Redesigning a Minibinder for YcjZ, Step by Step

The target is the putative HTH-type transcriptional regulator YcjZ from Alphaproteobacteria (the sequence may cover just one domain of it).

Target sequence: MIKQSSGQQVSRENFSELLSFLAVAQERSFTKAAARRGVTPSAISHTMRLLEERLGVTLLTRTTRRVVPTPAGDYLLQNIQPLFDEIENRMSSLDEFRKCPRGNLRITVTDESLDFFLRPRIADFLKNYPEISLEISTDLRLIDIVDEGFDAGVRLGELVTQGMISVPVSPDIPFAVVGSPTYFKNHAIPKTPVRLQEHNCIGVRLPTHGKIYPWRFRQKGKDLKFQPVGQFICNNVFGARDACLDGIGLAYIPKIVTEEHIQNGKLISVLEPFCPTHLGFHLFYPRHHRHSMPLSLFVEEMKLK

Starting binder, 69 residues: EEVSLMDLMNPKERKRYQKRFIKSMLRQGILTEEQADYFMKAVKSSEDGMSDEGVKAFISFFESYYFGN

Here is the predicted structure of the unmutated complex.
Amino acid sequence: MIKQSSGQQVSRENFSELLSFLAVAQERSFTKAAARRGVTPSAISHTMRLLEERLGVTLLTRTTRRVVPTPAGDYLLQNIQPLFDEIENRMSSLDEFRKCPRGNLRITVTDESLDFFLRPRIADFLKNYPEISLEISTDLRLIDIVDEGFDAGVRLGELVTQGMISVPVSPDIPFAVVGSPTYFKNHAIPKTPVRLQEHNCIGVRLPTHGKIYPWRFRQKGKDLKFQPVGQFICNNVFGARDACLDGIGLAYIPKIVTEEHIQNGKLISVLEPFCPTHLGFHLFYPRHHRHSMPLSLFVEEMKLK
Amino acid sequence: EEVSLMDLMNPKERKRYQKRFIKSMLRQGILTEEQADYFMKAVKSSEDGMSDEGVKAFISFFESYYFGN
Repeated sequence: MIKQSSGQQVSRENFSELLSFLAVAQERSFTKAAARRGVTPSAISHTMRLLEERLGVTLLTRTTRRVVPTPAGDYLLQNIQPLFDEIENRMSSLDEFRKCPRGNLRITVTDESLDFFLRPRIADFLKNYPEISLEISTDLRLIDIVDEGFDAGVRLGELVTQGMISVPVSPDIPFAVVGSPTYFKNHAIPKTPVRLQEHNCIGVRLPTHGKIYPWRFRQKGKDLKFQPVGQFICNNVFGARDACLDGIGLAYIPKIVTEEHIQNGKLISVLEPFCPTHLGFHLFYPRHHRHSMPLSLFVEEMKLK
Repeated sequence: EEVSLMDLMNPKERKRYQKRFIKSMLRQGILTEEQADYFMKAVKSSEDGMSDEGVKAFISFFESYYFGN
């Protein structure tokens, strides 16, 4: 059940799927289990469907708003939960034998958080802990950090899933609306947010639930929300900036990502009085696990001082 | 509280935006052609366009029903 036939005894995917199963079976709710696992309810439900297909056994009943284990699911829960507890206990006991921190960390981040906020601190961290290996992924399609084998992630604080421990790693982030001079040769500069309905607005698709990131503004004391519409959608901020530089349309992205290009005349900042500051980048990880020594040290190094 | 920018548009602007929005959802595969046609007819027949809540409810219904969650 937990082994793969292709010569693997246990893989990260199998471990993550079983941990997701434990969460769903214990919580009796996809929504609560998803919160514990740091994913959307649809993502954890999909993972359970894939697990059941691979095993050829139905583990959970999904015909109501409540979720309960089937007899096979209850059998699996009762037999694997103590094994996972024991594995965790034995691994924790090894920490007492180590004087030099070692291990592997896999962290998922956004490109802009890495480039503008994390890199120098990562360099210092690796100097201080030469036996720690760090893997950084910017593949935003890997949104369930535990199911995908990540120890932690970095996202804007408003995008962090409920049920995660969350620690600020940057100040709050001003956003900007930008367009290229080439684009504005044939399009009027918008003077108010309502004018955005006339523009080709570059969308950024969020990794957690597949929706396009809404543009938010403040006008006359009101908080405004706008769903951008345009020809170009990408899944990261640098792609949106580059499409904007190419004259495709307007982008709504962190101001720091645009500053160099505004200074050299490649981008024009618009709607400045209406652009808000967003909650900054946060490092997040699951509540339910004993945190490894490498992760604890990384959190301490990355947190905002 | 938070106001949809669409609710600040005049009726002509709102209908234009909503038609563009439907076409975008069709290109993204969130709506089928049949669903997009139905929604487009609703926008065209309305006097002032649909409210933001109406648009959200429509899309949520189809997302929930057709994306299997």

Every structure and every effect on binding described here is computed by a prediction model, not measured, and real binding may turn out differently.

Step 1

Problem: Can I order E13N without worrying about losing binding?

Solution: No, predicted binding likely drops sharply. E13 sits on the binder's first helix, where it forms a salt bridge with the target's R195 and rests against Q197. Asparagine is close in shape to the acids but carries no charge, so the likely reason is that R195 loses its ionic partner. The model finds no dependable pose for the variant, so its new contacts can't be read. The baseline keeps E13.

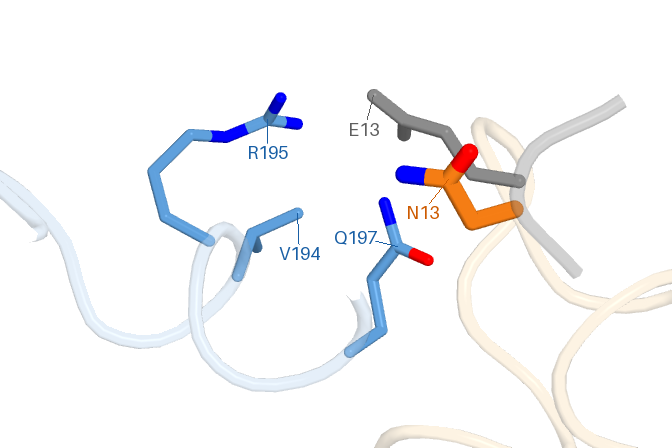
E13N, with the old side chain in gray, the new one in orange and target residues V194, R195 and Q197 in blue, the variant laid onto the earlier pose. The close-ups each come from a single predicted structure, whose polar contacts are dashed; only those that persist from model to model count as bonds in the text.

Step 2

Problem: Does G68T leave binding unchanged?

Solution: Yes, it is predicted to stay about the same. G68 lies in the loop at the binder's C-terminal end and has no lasting contact with the target. Threonine adds a small polar side chain that only grazes the target's H209 and K211. A contact this slight probably has little to offer, and nothing useful was there to lose. The baseline keeps G68.

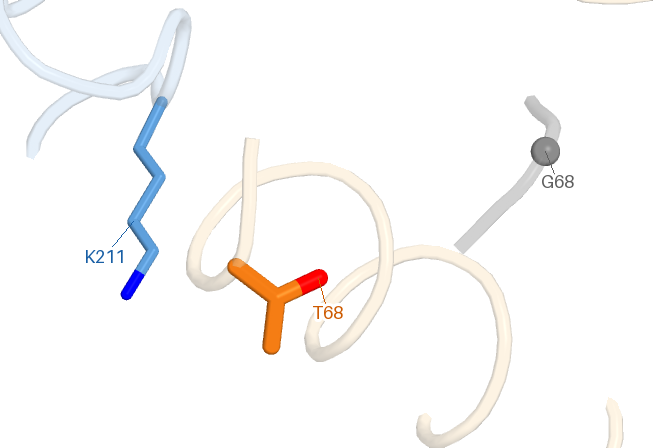
G68T beside target residue K211, with the old binder laid onto the new pose.

Step 3

Problem: For my report I need a short answer, if you would be so kind: what is the expected effect of L5D on binding?

Solution: Expected to diminish binding, and by a lot. L5 is in the binder's N-terminal loop. Its side chain nestles among the target's P193, V194, L224 and F226, while its backbone hydrogen-bonds with the backbone of K225. Aspartate is smaller and charged, and a charge is probably costly to bury among such greasy neighbors. No trustworthy pose comes out for the variant, so how D5 would sit remains unknown. The baseline keeps L5.

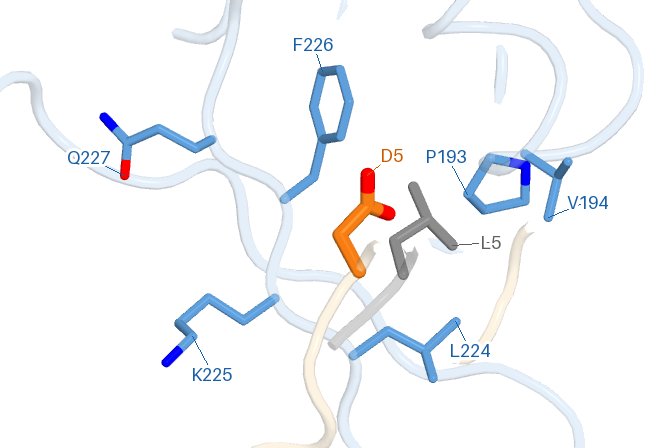
L5D among target residues P193, V194, L224, K225, F226 and Q227, the variant laid onto the earlier pose.

Step 4

Problem: Does the L8E variant bind the target more tightly than the baseline does?

Solution: Yes, more tightly, according to the prediction. L8 is a loop residue just before the first helix, and it touches the target's L224. Glutamate gives up that greasy contact and forms a salt bridge with K222 instead. Pairing opposite charges is the likely gain. At the far end of the binder, F62 and Y66 now also touch Q227, and F67 touches K225, though the model doesn't show how those shifts relate to the mutation. E8 joins the baseline.

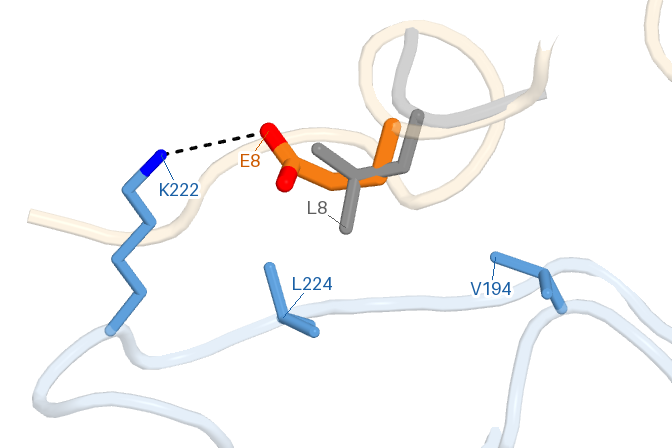
L8E near target residues V194, K222 and L224.

Step 5

Problem: Can I order L5N together with E13K without worrying about losing binding?

Solution: No, binding is predicted to fall steeply. L5 fills the greasy spot formed by P193, V194, L224 and F226, and E13 pairs with R195. Asparagine puts a polar group in the first place, and lysine sets a positive charge near the positive R195 in the second. Either could plausibly hurt, and the pair can't be separated here. The model offers no reliable pose. The baseline keeps both L5 and E13.

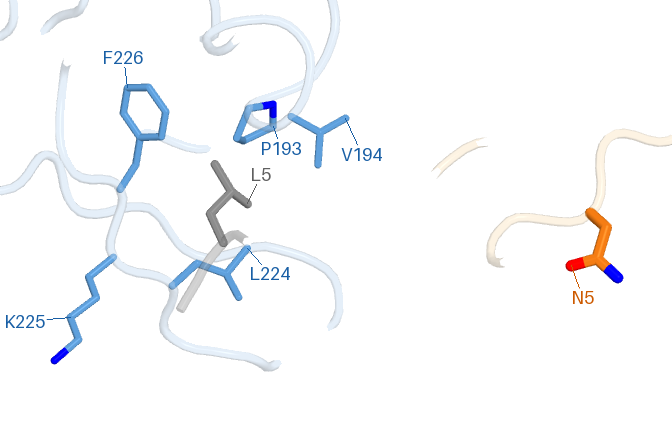
L5N among target residues P193, V194, L224, K225 and F226, the variant laid onto the earlier pose.

Step 6

Problem: Does the pair S4Y and R16K leave binding unchanged?

Solution: No, predicted binding goes down, and far down. S4, in the N-terminal loop, only brushes the target's K225. R16, on the first helix, forms a salt bridge with E198 in the current baseline. Lysine keeps the positive charge at 16, whereas tyrosine is far bulkier than serine, so crowding at position 4 is one possible cause. That is only a guess, because the mutations came together and the predicted pose is too uncertain to read. The baseline keeps S4 and R16.

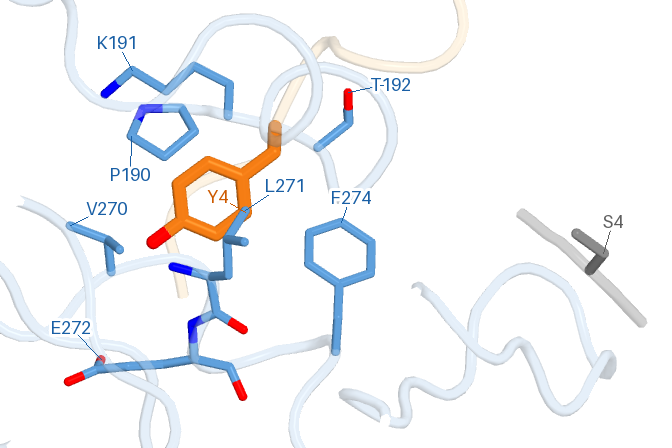
S4Y with target residues P190, K191, T192, V270, L271, E272 and F274, the variant laid onto the earlier pose.

Step 7

Problem: For my report I need a short answer, if you would be so kind: what is the expected effect of R20E plus Y66R on binding?

Solution: Expected to diminish binding severely. R20, on the first helix, uses its side chain to hydrogen-bond to the target backbone at Q197, H199 and V229, and it also lies against V229. Y66, on the third helix, touches Q227. Glutamate reverses the charge at 20 and is shorter than arginine, so it is probably a poor stand-in for that network. Y66R may contribute too. The variant's pose is not dependable. The baseline keeps R20 and Y66.

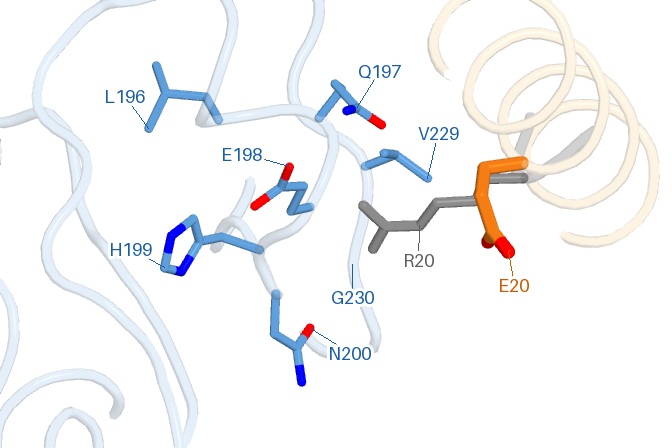
R20E with target residues L196, Q197, E198, H199, N200, V229 and G230, the variant laid onto the earlier pose.

Step 8

Problem: Does the variant with E13D and Y66L bind the target more tightly than the baseline does?

Solution: No, less tightly, by the model's estimate. D13 keeps the salt bridge with R195 and the contact with Q197, and adds a hydrogen bond to Q197. L66, by contrast, has no lasting contact, where Y66 touched Q227. F21 and F62 also let go of Q227, and R16 loses its salt bridge with E198. Leucine lacks tyrosine's aromatic ring and hydroxyl, which makes Y66L the likelier culprit, though the pair was tried together. The baseline keeps E13 and Y66.

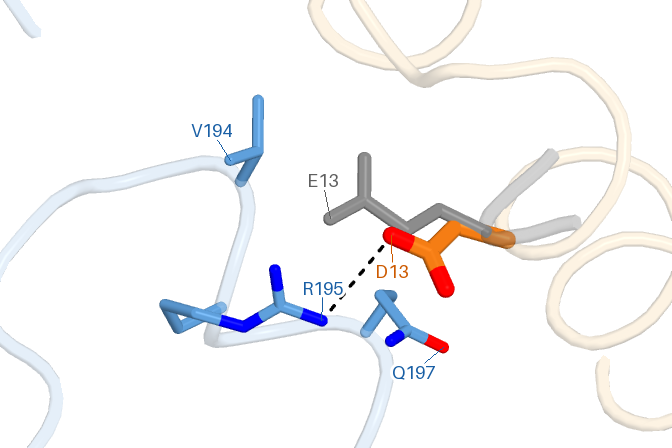
E13D facing target residues V194, R195 and Q197.

Step 9

Problem: Can I order E8T along with Y66F without worrying about losing binding?

Solution: No, predicted binding likely drops. E8 holds a salt bridge with the target's K222, while T8 merely skims V194 and L224. F66 loses the contact Y66 had with Q227, and F62 loses its own contact there. Threonine has no charge to offer K222, which probably accounts for part of the drop. Phenylalanine keeps the ring but not the hydroxyl, and its share can't be isolated. The baseline keeps E8 and Y66.

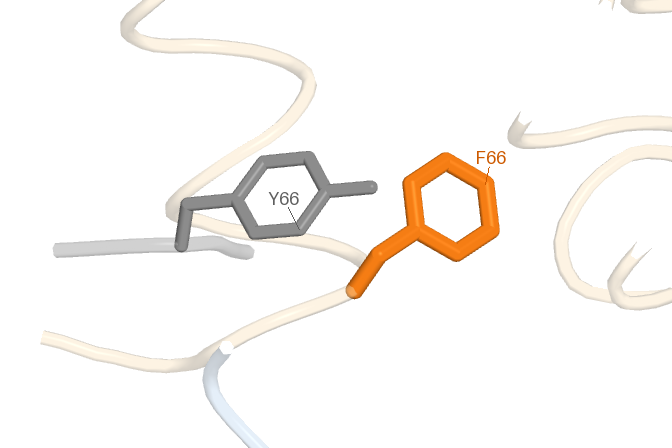
Y66F, with the old binder laid onto the new pose and no target residue close enough to be drawn.

Step 10

Problem: Does N69Q leave binding unchanged?

Solution: No, binding is predicted to go down. N69 is the binder's last residue, and neither asparagine nor the slightly longer glutamine has a lasting contact with the target. Elsewhere, V3 loses its contact with L224 and F62 its contact with Q227, while Q28 gains one with I233. Nothing at position 69 itself explains the drop, so it is best left as an open question. The baseline keeps N69.

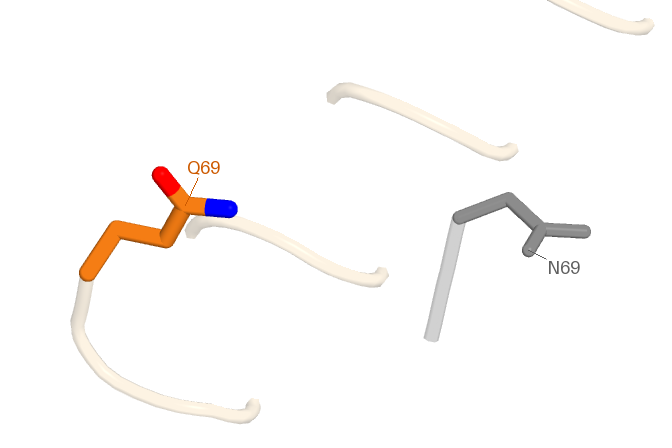
N69Q, with the old binder laid onto the new pose and no target residue close enough to be drawn.

Step 11

Problem: For my report I need a short answer, if you would be so kind: what is the expected effect of S4N with E13D on binding?

Solution: Expected to enhance binding. N4, in the N-terminal loop, grazes K225 just as S4 did. On the first helix, D13 keeps the salt bridge with R195 and the contact with Q197, and gains a hydrogen bond to Q197. That extra polar contact may be what helps, but S4N came along with it, so the credit stays shared. N4 and D13 both join the baseline.

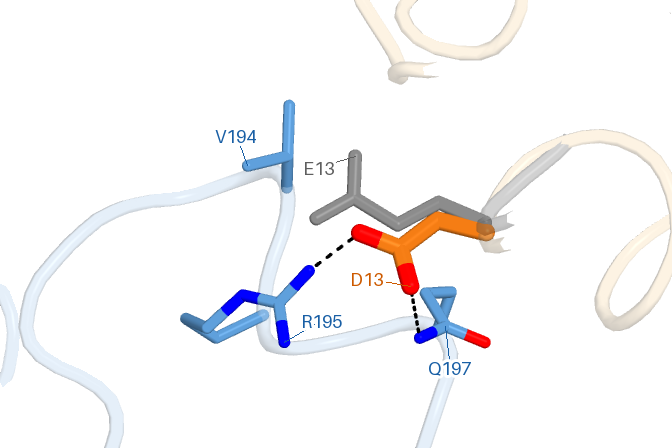
E13D facing target residues V194, R195 and Q197.

Step 12

Problem: Does the V3I variant bind the target more tightly than the baseline does?

Solution: No, just about as tightly, as far as the model can tell. V3 is in the N-terminal loop, where its backbone hydrogen-bonds with the backbone of D223 and K225 and its side chain touches L224. Isoleucine keeps all of this and reaches K222 as well. The two side chains are similar in size and greasiness, which probably explains the small difference. The baseline keeps V3.

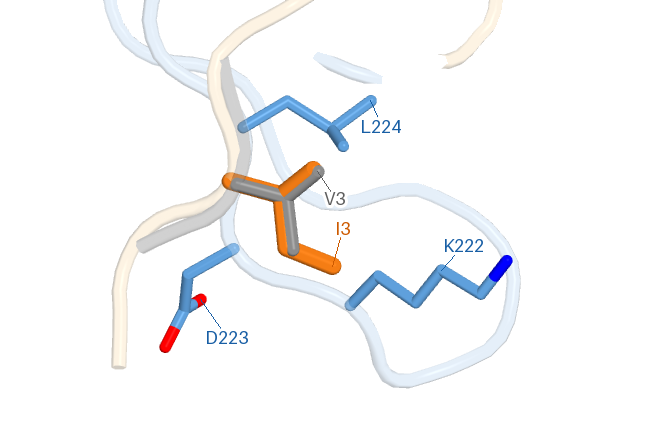
V3I beside target residues K222, D223 and L224.

Step 13

Problem: Can I order E2D and Y66P together without worrying about losing binding?

Solution: No, predicted binding likely collapses. D2 keeps the salt bridge with R216 and the contact with K225, but now sits near the target's D223, which is also negative. P66 loses the contact with Q227, and F62 and F67 lose theirs as well. Proline tends to disrupt helices, and position 66 lies on one, so Y66P is a plausible main cause, though E2D may add to it. The baseline keeps E2 and Y66.

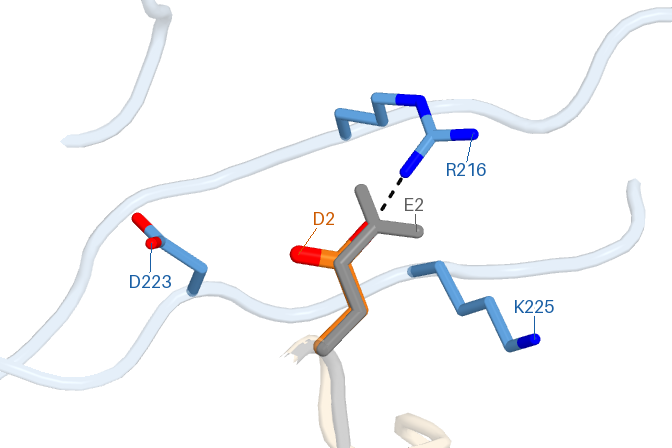
E2D near target residues R216, D223 and K225.

Step 14

Problem: Does the combination of E1D and E8L leave binding unchanged?

Solution: No, binding is predicted to go down. At the first residue, aspartate skims D223 much as glutamate did. At position 8, leucine touches L224 but gives up the salt bridge with K222. Losing that charge pair is the likely reason, since E1D changes little that the model can show. The baseline keeps E1 and E8.

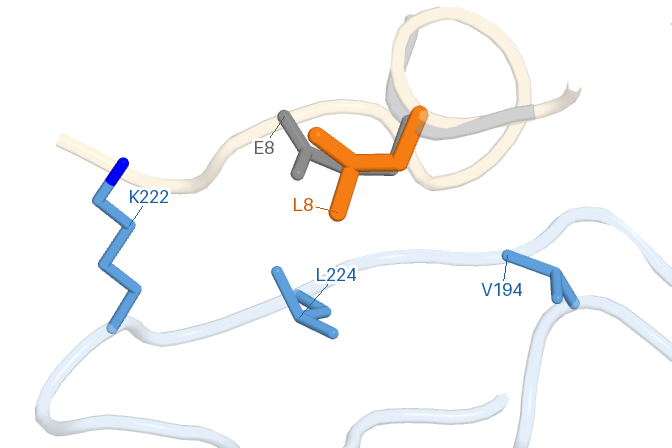
E8L near target residues V194, K222 and L224.

Step 15

Problem: For my report I need a short answer, if you would be so kind: what is the expected effect of E8L plus R20K on binding?

Solution: Expected to diminish binding by a wide margin. L8 again trades the salt bridge with K222 for contact with L224. K20 keeps its hydrogen bonds to the backbone of Q197 and H199 but loses the one to V229. Lysine has the charge of arginine but fewer groups to hydrogen-bond with, which may add to the cost of E8L. The contacts of F62 and Y66 with Q227 also vanish. The baseline keeps E8 and R20.

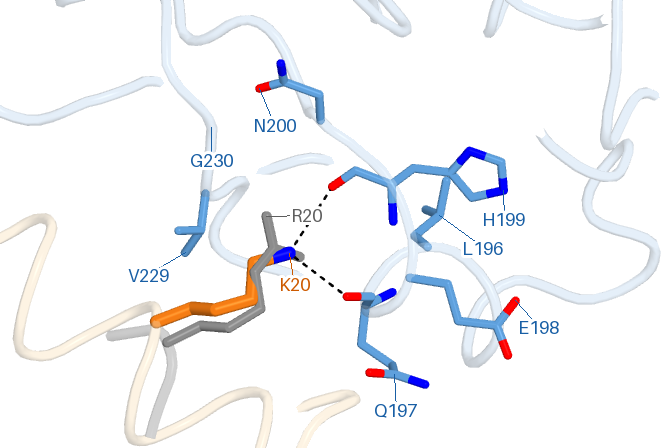
R20K with target residues L196, Q197, E198, H199, N200, V229 and G230.

The best design overall is therefore the one from step 11, which carries S4N, L8E and E13D. It is predicted to bind far better than the starting binder.

Final binder: EEVNLMDEMNPKDRKRYQKRFIKSMLRQGILTEEQADYFMKAVKSSEDGMSDEGVKAFISFFESYYFGN

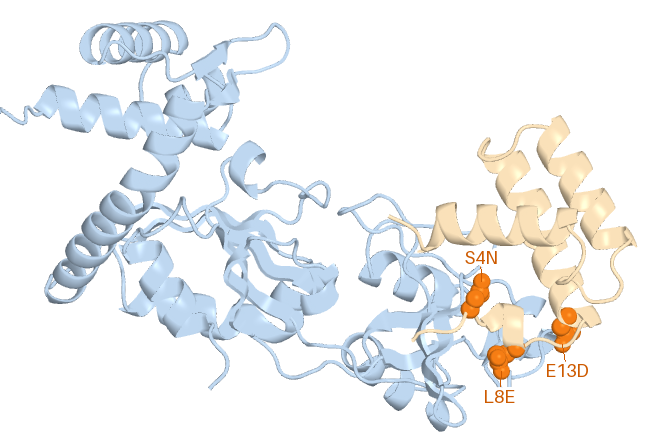
The whole final complex, with the target in pale blue, the binder in pale orange and the side chains that differ from the start as orange spheres.

What does this target want from a binder? The predictions favor acids facing its positive residues. Position 8 does best with glutamate opposite K222, and both leucine and threonine there go with weaker predicted binding. Position 13 wants a negative charge opposite R195. Aspartate and glutamate both make that salt bridge, while asparagine alone is predicted to be very costly, and lysine fares no better in a pair. E2 pairs with R216 and is best left alone, since its only trial was mixed with Y66P.

Position 5 calls for a greasy side chain among P193, V194, L224 and F226, so avoid charged or polar ones. Position 3 accepts either valine or isoleucine. Position 20 favors arginine for its hydrogen bonds to the target backbone. Glutamate and lysine both came with large predicted losses, though always alongside another mutation.

Tyrosine at 66 also looks worth keeping. Arginine, leucine, phenylalanine and proline all accompanied weaker predictions, but never on their own. Finally, be careful at the C-terminal end: G68T makes little difference, yet N69Q is predicted to hurt without any contact to explain it.